# Tuning a nanobody against a HicB family protein

The target was a HicB family protein from Eubacteriales.

Target sequence: MKYVYPVIFTQTADCVLVDVPVLDIQTEGTDMADAISMARDSIGLKGITLEDQGLEIPKPTKDIKKESNFSSEGDSLVSFVDIDFSDYRRMIDNRTVRKNVTLPSWLNYKAEQANVNFSKILQDGLISYLGLEQHH

Starting nanobody, numbered sequentially rather than by an antibody scheme: QVQLQESGGGLVQAGGSLRLSCAGSGRTISGYNMAWFRQAPGKEREFVSSILRLSGATVYRDSVKGRFTIARDNAANAVYLQMNSLKPEDTAVYYCAALTGGGLPLYWGQGTQVTVSS

Predicted complex (target, then binder):
């Protein structure tokens, strides 16, 4: 289940827009590296979602059809992004994992007084720090 | 958590216009790509339009291009869908959604009914 999809990247002044025509995906990244990551994540997510619905994942085409949705926004290039849908599915497994952490005593006291959900705050903090708000 | 609430739906004659609003609460919506979806009775929910969080770039379903306009107002913590030249086939419940970067809806509104009569 490893595929290579053509992806249209459009550089604007502030970001890089992403268009994956075969899968009808439109997203963006803060720079080219982030845009490539967003493209791979979007492709993987779209593909496993289609599989879970019992649908066939559209195969990569030889042709880049049509202009990008973003062709007027800046300079575009076509590149290719690889994905292994089985590996992607394993990577995004949402099963919880136990982690042991240590907090300063004063912070733990304040958090307990506020009846804080430690796991939720940790998860939200990690998602924010890693720039993964797009996934969950 | 983001909570989303749509408003502005109703009954309108073909050729008419409606403006849908999607108000966010709990957290700001500025951190999300935002989208409108619609679902007619007996059909799958389908994409209508989206607006990207960084650039403000917009995407439209082909059947609504030129008739619908999505806009975001971060100060009001809201997204809008201006629907012009409405057709009976636009009749559906319209949903606002906050999306992952990959386009997966994370949060949905409750929906607002749009009915376009001949």
């Amino acid at each position: 289940m490893k595929y290579v999809y053509p992806v249209i990247f459009t550089q604007t002044a502030d970001c890089v827009l992403v268009d994956v025509p075969v899968l009808d995906i439109q997203t963006e990244g803060t720079d080219m590296a982030d845009a490539i990551s967003m493209a791979r994540d979007s492709i993987g997510l779209k593909g496993i979602t289609l599989e879970d619905q019992g649908l066939e994942i559209p195969k990569p085409t030889k042709d880049i059809k049509k202009e990008s949705n973003f062709s007027s926004e800046g300079d575009s290039l076509v590149s290719f992004v690889d994905i292994d849908f089985s590996d992607y599915r394993r990577m995004i497994d949402n099963r919880t994992v136990r982690k042991n952490v240590t907090l300063p005593s004063w912070l733990n006291y304040k958090a307990e007084q506020a009846n804080v959900n430690f796991s939720k705050i940790l998860q939200d903090g990690l998602i924010s720090y890693l720039g993964l708000e797009q996934h969950h | 958590q983001v909570q989303l609430q749509e408003s502005g739906g109703g009954l309108v004659q073909a050729g008419g216009s409606l403006r849908l609003s999607c108000a966010g609460s709990g957290r700001t919506i500025s951190g999300y790509n935002m989208a409108w979806f619609r679902q007619a009775p007996g059909k799958e929910r389908e994409f209508v339009s989206s607006i990207l969080r960084l650039s403000g770039a917009t995407v439209y379903r082909d059947s609504v291009k030129g008739r619908f306009t999505i806009a975001r107002d971060n100060a009001a913590n809201a997204v809008y869908l201006q629907m012009n030249s409405l057709k009976p086939e636009d009749t559906a419940v319209y949903y606002c959604a906050a999306l992952t970067g990959g386009g997966l809806p994370l949060y949905w509104g409750q929906g607002t009914q749009v009915t376009v009569s001949s």

All structures and binding outcomes here were computed, not measured.

## 1. V59I

The first mutation lengthened V59, in the binder's CDR2 loop, by one carbon. The valine rested against target Q26 and F70. According to the prediction, V59I made the binder better at holding the target, and this variant became the reference, the design to build on and compare against.

The isoleucine still touched Q26 but had no steady contact with F70 in this model, so the contacts did not explain the gain.

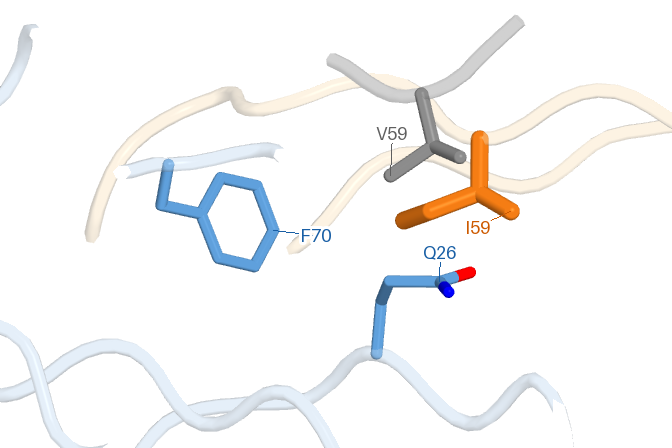
V59I beside target Q26 and F70, with the old side chain in gray, the new one in orange and target residues in blue. In every panel, a dashed line is a polar contact in that particular model; the text goes by what most predictions agree on, which may be fewer bonds.

## 2. L52N and G103H

This variant changed two binder loops. L52, in CDR2, lay against target strand residues T27 and E28, while G103, in CDR3, grazed target helix residue L45. Incorporating L52N and G103H was predicted to reduce affinity sharply.

No reliable bound arrangement emerged. A polar asparagine may have been a poor substitute for leucine's greasy surface, but the two mutations could not be judged separately. Neither was kept.

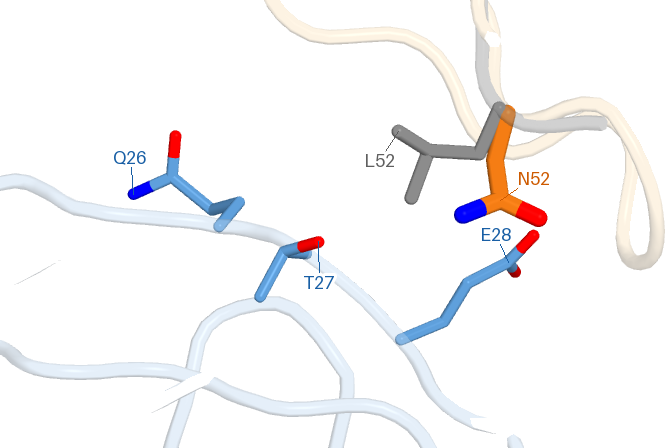
L52N near target Q26, T27 and E28, with the variant overlaid on the reference pose.

## 3. S55A

S55, in CDR2, made hydrogen bonds to target E28 through both its backbone and its side chain. When S55A was modeled, the complex was destabilized, so serine stayed.

Alanine preserved the backbone bond but had no hydroxyl to make the other. That small polar group was probably helping to fasten the loop to the target strand.

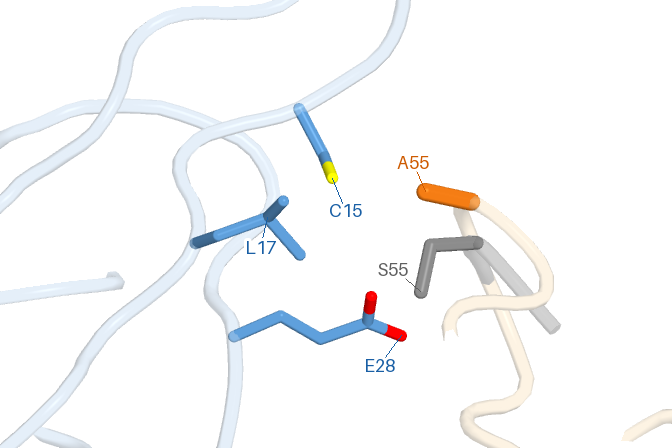
S55A with target C15, L17 and E28.

## 4. L52H

Here binder L52, which leaned on target T27 and E28, was changed alone. The prediction was that L52H left the binder far worse at holding the target, and it was discarded.

The variant could not be placed with confidence. Histidine is flatter and more polar than leucine, so the likely lesson was that this patch of strand needed a snug aliphatic partner. Even threonine and glutamate offer carbon atoms to pack against.

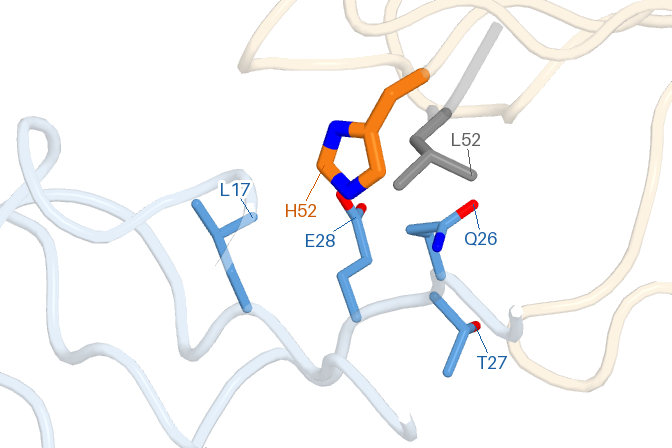
L52H with target L17, Q26, T27 and E28.

## 5. Y32V

Y32, in the binder's CDR1, had no consistent contact with the target. Swapping it for valine was expected to leave affinity about the same, and the reference kept its tyrosine.

Valine did not engage the target either. The aromatic ring itself appeared dispensable, at least when a hydrophobic side chain took its place.

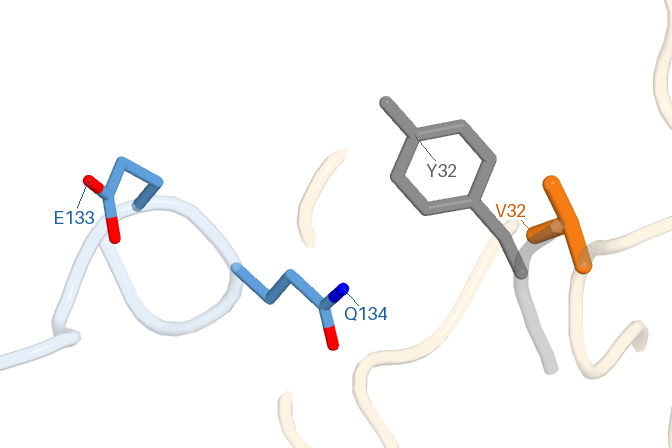
Y32V with target E133 and Q134.

## 6. G103Y

This mutation put a large aromatic ring on CDR3 where G103 had only brushed target L45. Modeling G103Y gave a less stable complex, and it was not carried forward.

The tyrosine reached target K46, but the binder shifted and its G101 lost a backbone hydrogen bond to target T27. Making room for the ring may have cost more than the new contact returned.

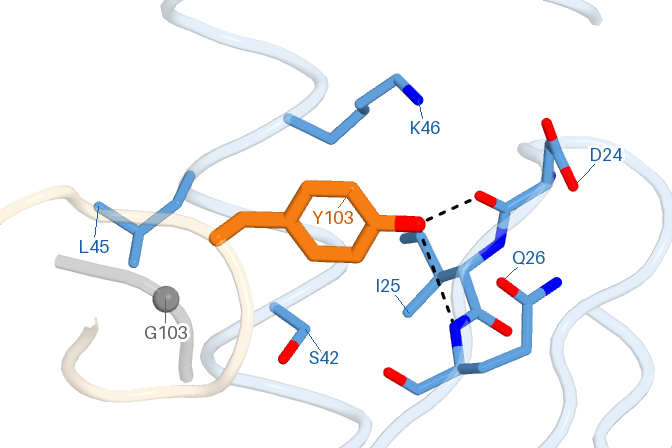
G103Y with target D24, I25, Q26, S42, L45 and K46.

## 7. L54F

In the reference, CDR2 residue L54 touched target C15, E28, G29 and T30 and made a backbone hydrogen bond to E28. By the prediction, L54F loosened the binder's hold, so leucine remained.

Phenylalanine retained everything except the contact with G29. Its rigid ring perhaps followed this surface less closely than leucine did, despite offering more hydrophobic area.

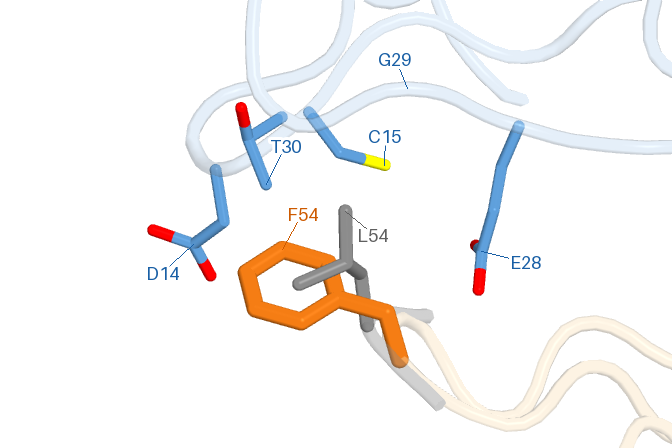
L54F with target D14, C15, E28, G29 and T30.

## 8. L54E

The same binder leucine, lying along target E28 through T30 and beside C15, next became glutamate. Introducing L54E was predicted to cause a large drop in affinity, and the reference stood.

There was no trustworthy pose to inspect. Charge repulsion was a plausible cause, since the mutation would put an acidic side chain next to target E28, with target D14 also in the neighborhood.

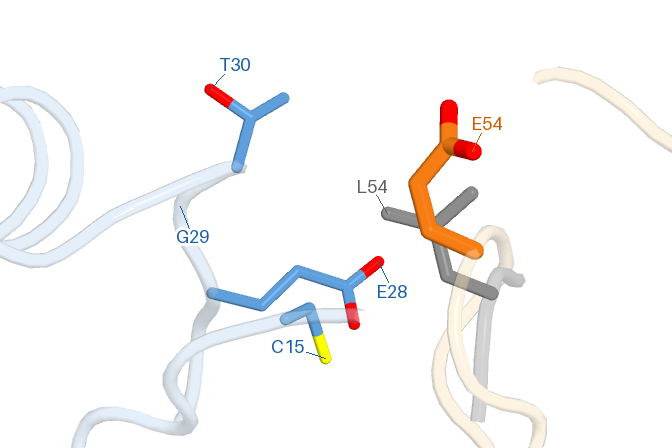
L54E with target C15, E28, G29 and T30.

## 9. L52K and L106Q

This variant paired a lysine at binder position 52, where leucine met target T27 and E28, with a glutamine at CDR3 position 106, where leucine had no lasting target contact. When the pair was modeled, the complex was severely destabilized. Both mutations were dropped.

The binder found no convincing placement. L106Q could not be cleared of blame, but every variant lacking L52 had fared very badly, which made L52K the likelier cause.

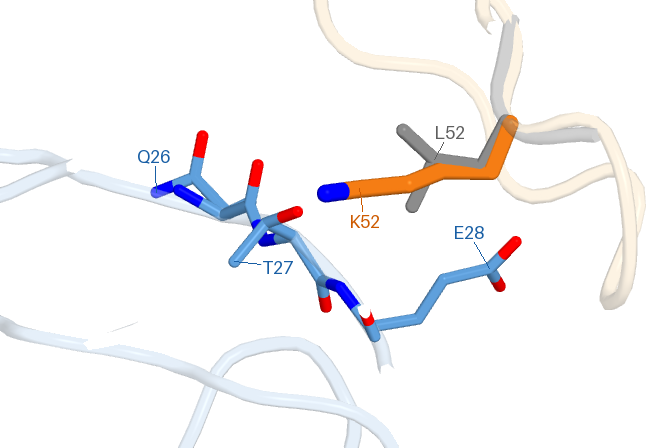
L52K near target Q26, T27 and E28, with the variant superimposed on the reference pose.

## 10. G103R

Binder G103, with its glancing contact to target L45, was replaced by a long, positively charged arginine. According to the prediction, G103R made the binder much poorer at holding the target, and it was set aside.

The bound geometry was too uncertain to read contacts from. Arginine may have been too long for the space, or its charge unwelcome near the target's leucines.

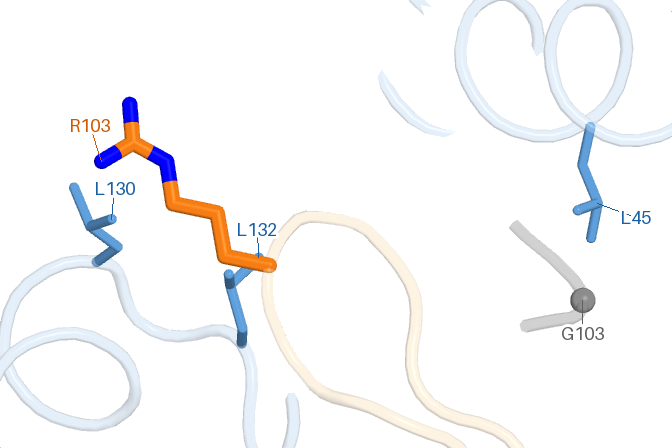
G103R near target L45, L130 and L132, with the variant overlaid on the reference pose.

## 11. L54T

This mutation put a short, polar threonine where binder L54 had covered target C15 and E28 through T30. Incorporating L54T was expected to weaken binding greatly, so it was not adopted.

Again no dependable complex emerged. Threonine is uncharged, so repulsion could not account for this loss. Its short reach, or its branching right beside a hydrogen-bonded backbone, may have suited the position poorly.

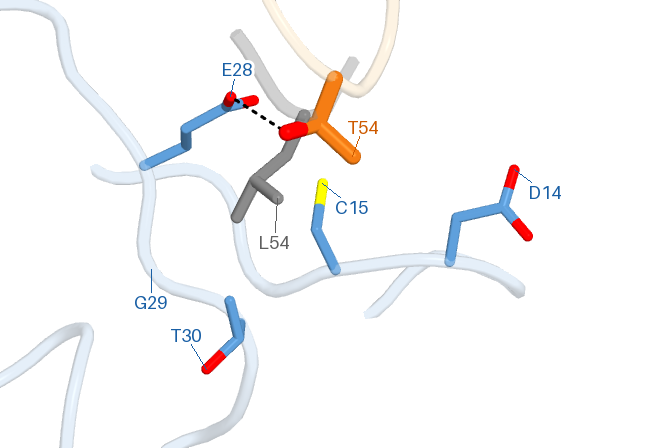
L54T with target D14, C15, E28, G29 and T30.

## 12. Y32S

CDR1 residue Y32, which had no steady partner on the target, was now cut down to serine. With Y32S, the modeled complex was destabilized, and tyrosine was retained.

Serine also made no stable target contact, but binder L54 lost touch with target C15. Since valine had been tolerated, position 32 may have needed some hydrophobic bulk to support the binding loops indirectly.

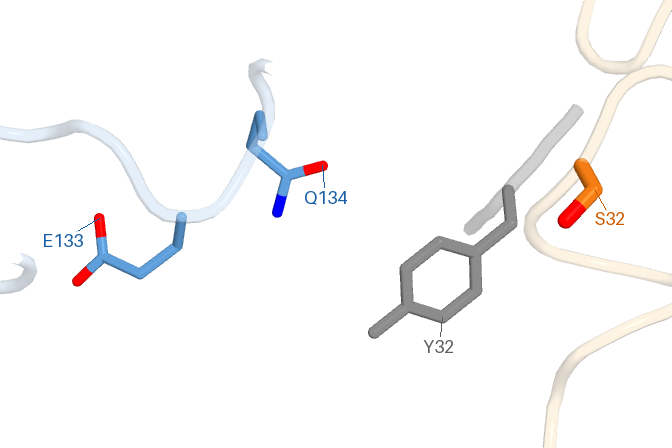
Y32S with target E133 and Q134.

## 13. G103N

Here a compact amide was added at binder G103, which had just skimmed target L45. The prediction had G103N strengthening the binder's hold, and it joined V59I in a new reference.

The binder settled into a shifted pose. N103 hydrogen-bonded to the target backbone at D24 and Q26, bonded to the Q26 side chain and nestled against I25. Binder A57 gained contact with target L17, and binder L104 with target K46 and T49. In exchange, L54 left target C15 and G101 gave up its bond to target T27. The benefit could have come from the new hydrogen bonds, the broader packing, or simply a side chain of suitable size.

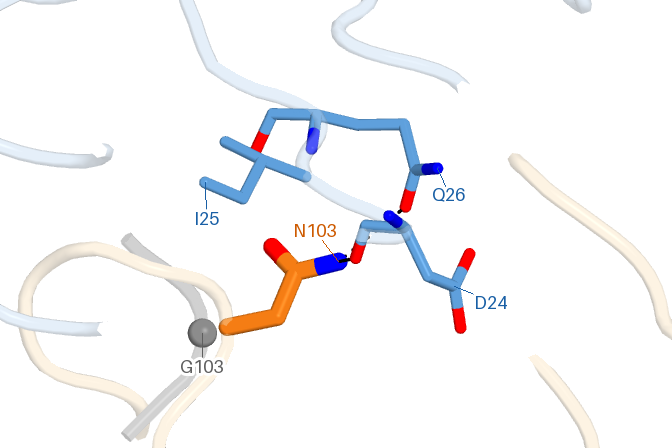
G103N with target D24, I25 and Q26, with the previous binder overlaid on the new pose.

## 14. G102Y

In the new reference, CDR3 residue G102 made a backbone hydrogen bond to target K46. Putting tyrosine there was predicted to cut affinity steeply, so glycine stayed.

The ring lay against target D41 and H135, and the pose moved. Binder L54 regained target C15, but N103 lost a hydrogen bond to target Q26, and L104 pulled away from target K46 and T49. Glycine's small size and flexibility probably let CDR3 fit against strand and helix at once.

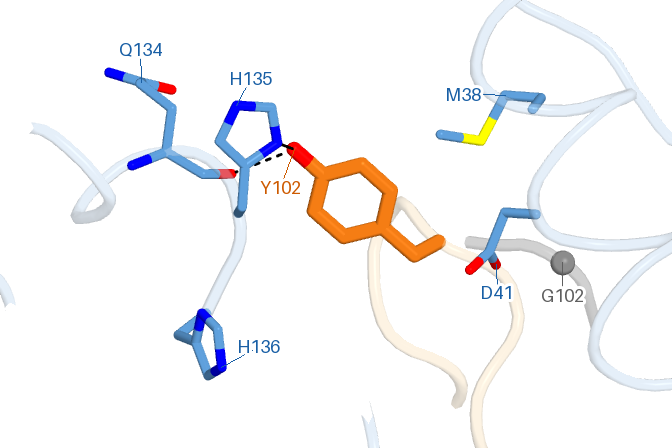
G102Y with target M38, D41, Q134, H135 and H136, with the reference binder overlaid on the new pose.

## 15. I59T

Binder I59, now touching both target Q26 and F70, was exchanged for the smaller, more polar threonine. When I59T was modeled, the stability of the complex was essentially unaffected, and the reference kept isoleucine.

Threonine contacted target loop residue N69 instead, which may have offset what it lost. With isoleucine beating valine earlier but only matching threonine here, neither size nor hydrophobicity alone explained this position.

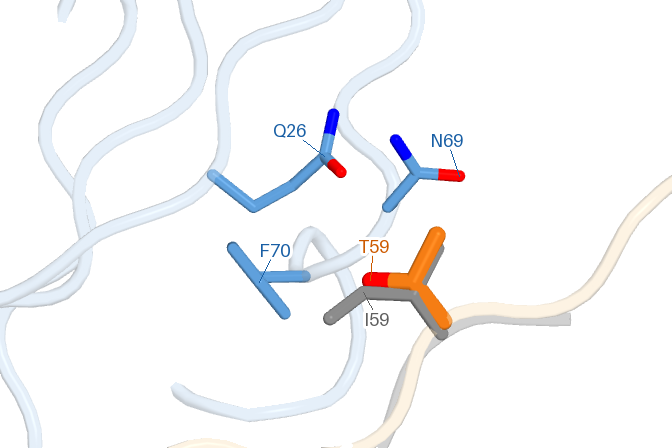
I59T with target Q26, N69 and F70.

## 16. N103L

Binder N103 hydrogen-bonded to target D24 and Q26 and touched I25. Leucine has a similar shape but no polar side-chain atoms. According to the prediction, N103L left the binder about equally good at holding the target, and asparagine remained.

In another shifted pose, leucine sat against target T27 and S42. Binder L54 recovered target C15, and G101 its bond to T27, while A57, I59 and L104 lost target L17, F70 and K46, respectively. Asparagine's hydrogen bonds were evidently replaceable. Given the results with tyrosine and arginine, medium size seemed to matter more than polarity.

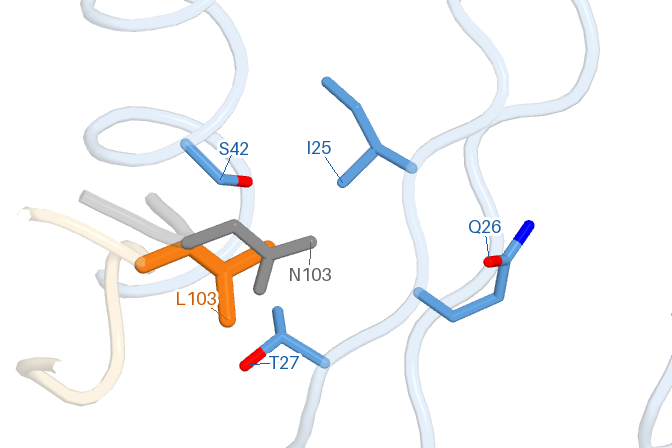
N103L with target I25, Q26, T27 and S42, with the reference binder superimposed on the new pose.

## 17. L54K and L104I

This variant changed two binder leucines. L54 rested on target E28 and made a backbone hydrogen bond to it, while L104 lay along target helix residues L45, K46 and T49. Incorporating L54K and L104I was predicted to boost affinity, and both entered the reference.

Each new residue kept its predecessor's contacts, and binder I59 added target N69. Lysine may have complemented the negative charge of E28 while packing through its long carbon chain, although no salt bridge appeared. Isoleucine may also have fitted the helix better. Neither was tried alone, so the credit belonged to the pair.

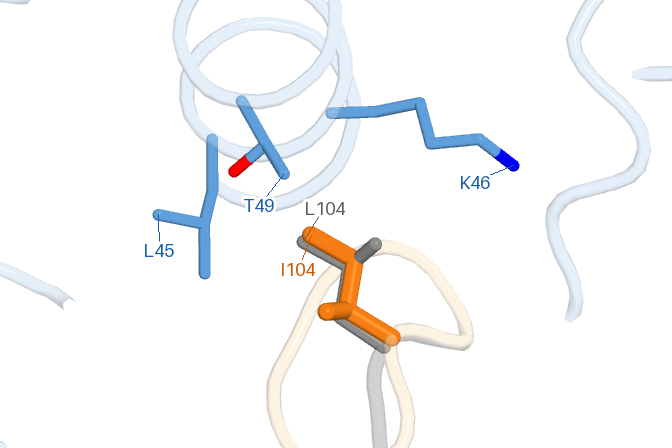
L104I with target L45, K46 and T49.

## The final design

The best design carried L54K, V59I, G103N and L104I. It was predicted to bind far better than the starting nanobody, with a confidently modeled interface.

Final sequence: QVQLQESGGGLVQAGGSLRLSCAGSGRTISGYNMAWFRQAPGKEREFVSSILRKSGATIYRDSVKGRFTIARDNAANAVYLQMNSLKPEDTAVYYCAALTGGNIPLYWGQGTQVTVSS

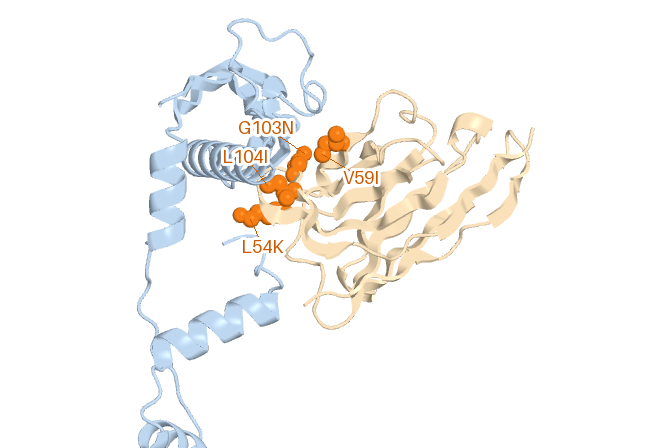
The final complex, with the target in pale blue, the binder in pale orange and the side chains changed from the start as orange spheres.

## What this target wanted from a binder

The predictions favored a CDR2 fastened to the target strand around E28, with leucine at binder position 52 for packing and serine at 55 for hydrogen bonding. Position 54 suited a flexible side chain with a long carbon portion: leucine, or lysine alongside L104I. A57 and I59 extended the interface toward target F70, though threonine served about as well at 59.

In CDR3, they favored glycine at 102, a medium-sized asparagine or leucine at 103, and an aliphatic residue at 104 against the target helix at L45, K46 and T49.

The changes they argued against were polar or charged replacements at 52, removal of the hydroxyl at 55, tyrosine at 102, and large side chains at 103. Acidic, aromatic and short branched residues all fared poorly at 54. Even outside the interface, the predictions favored keeping some hydrophobic bulk at position 32.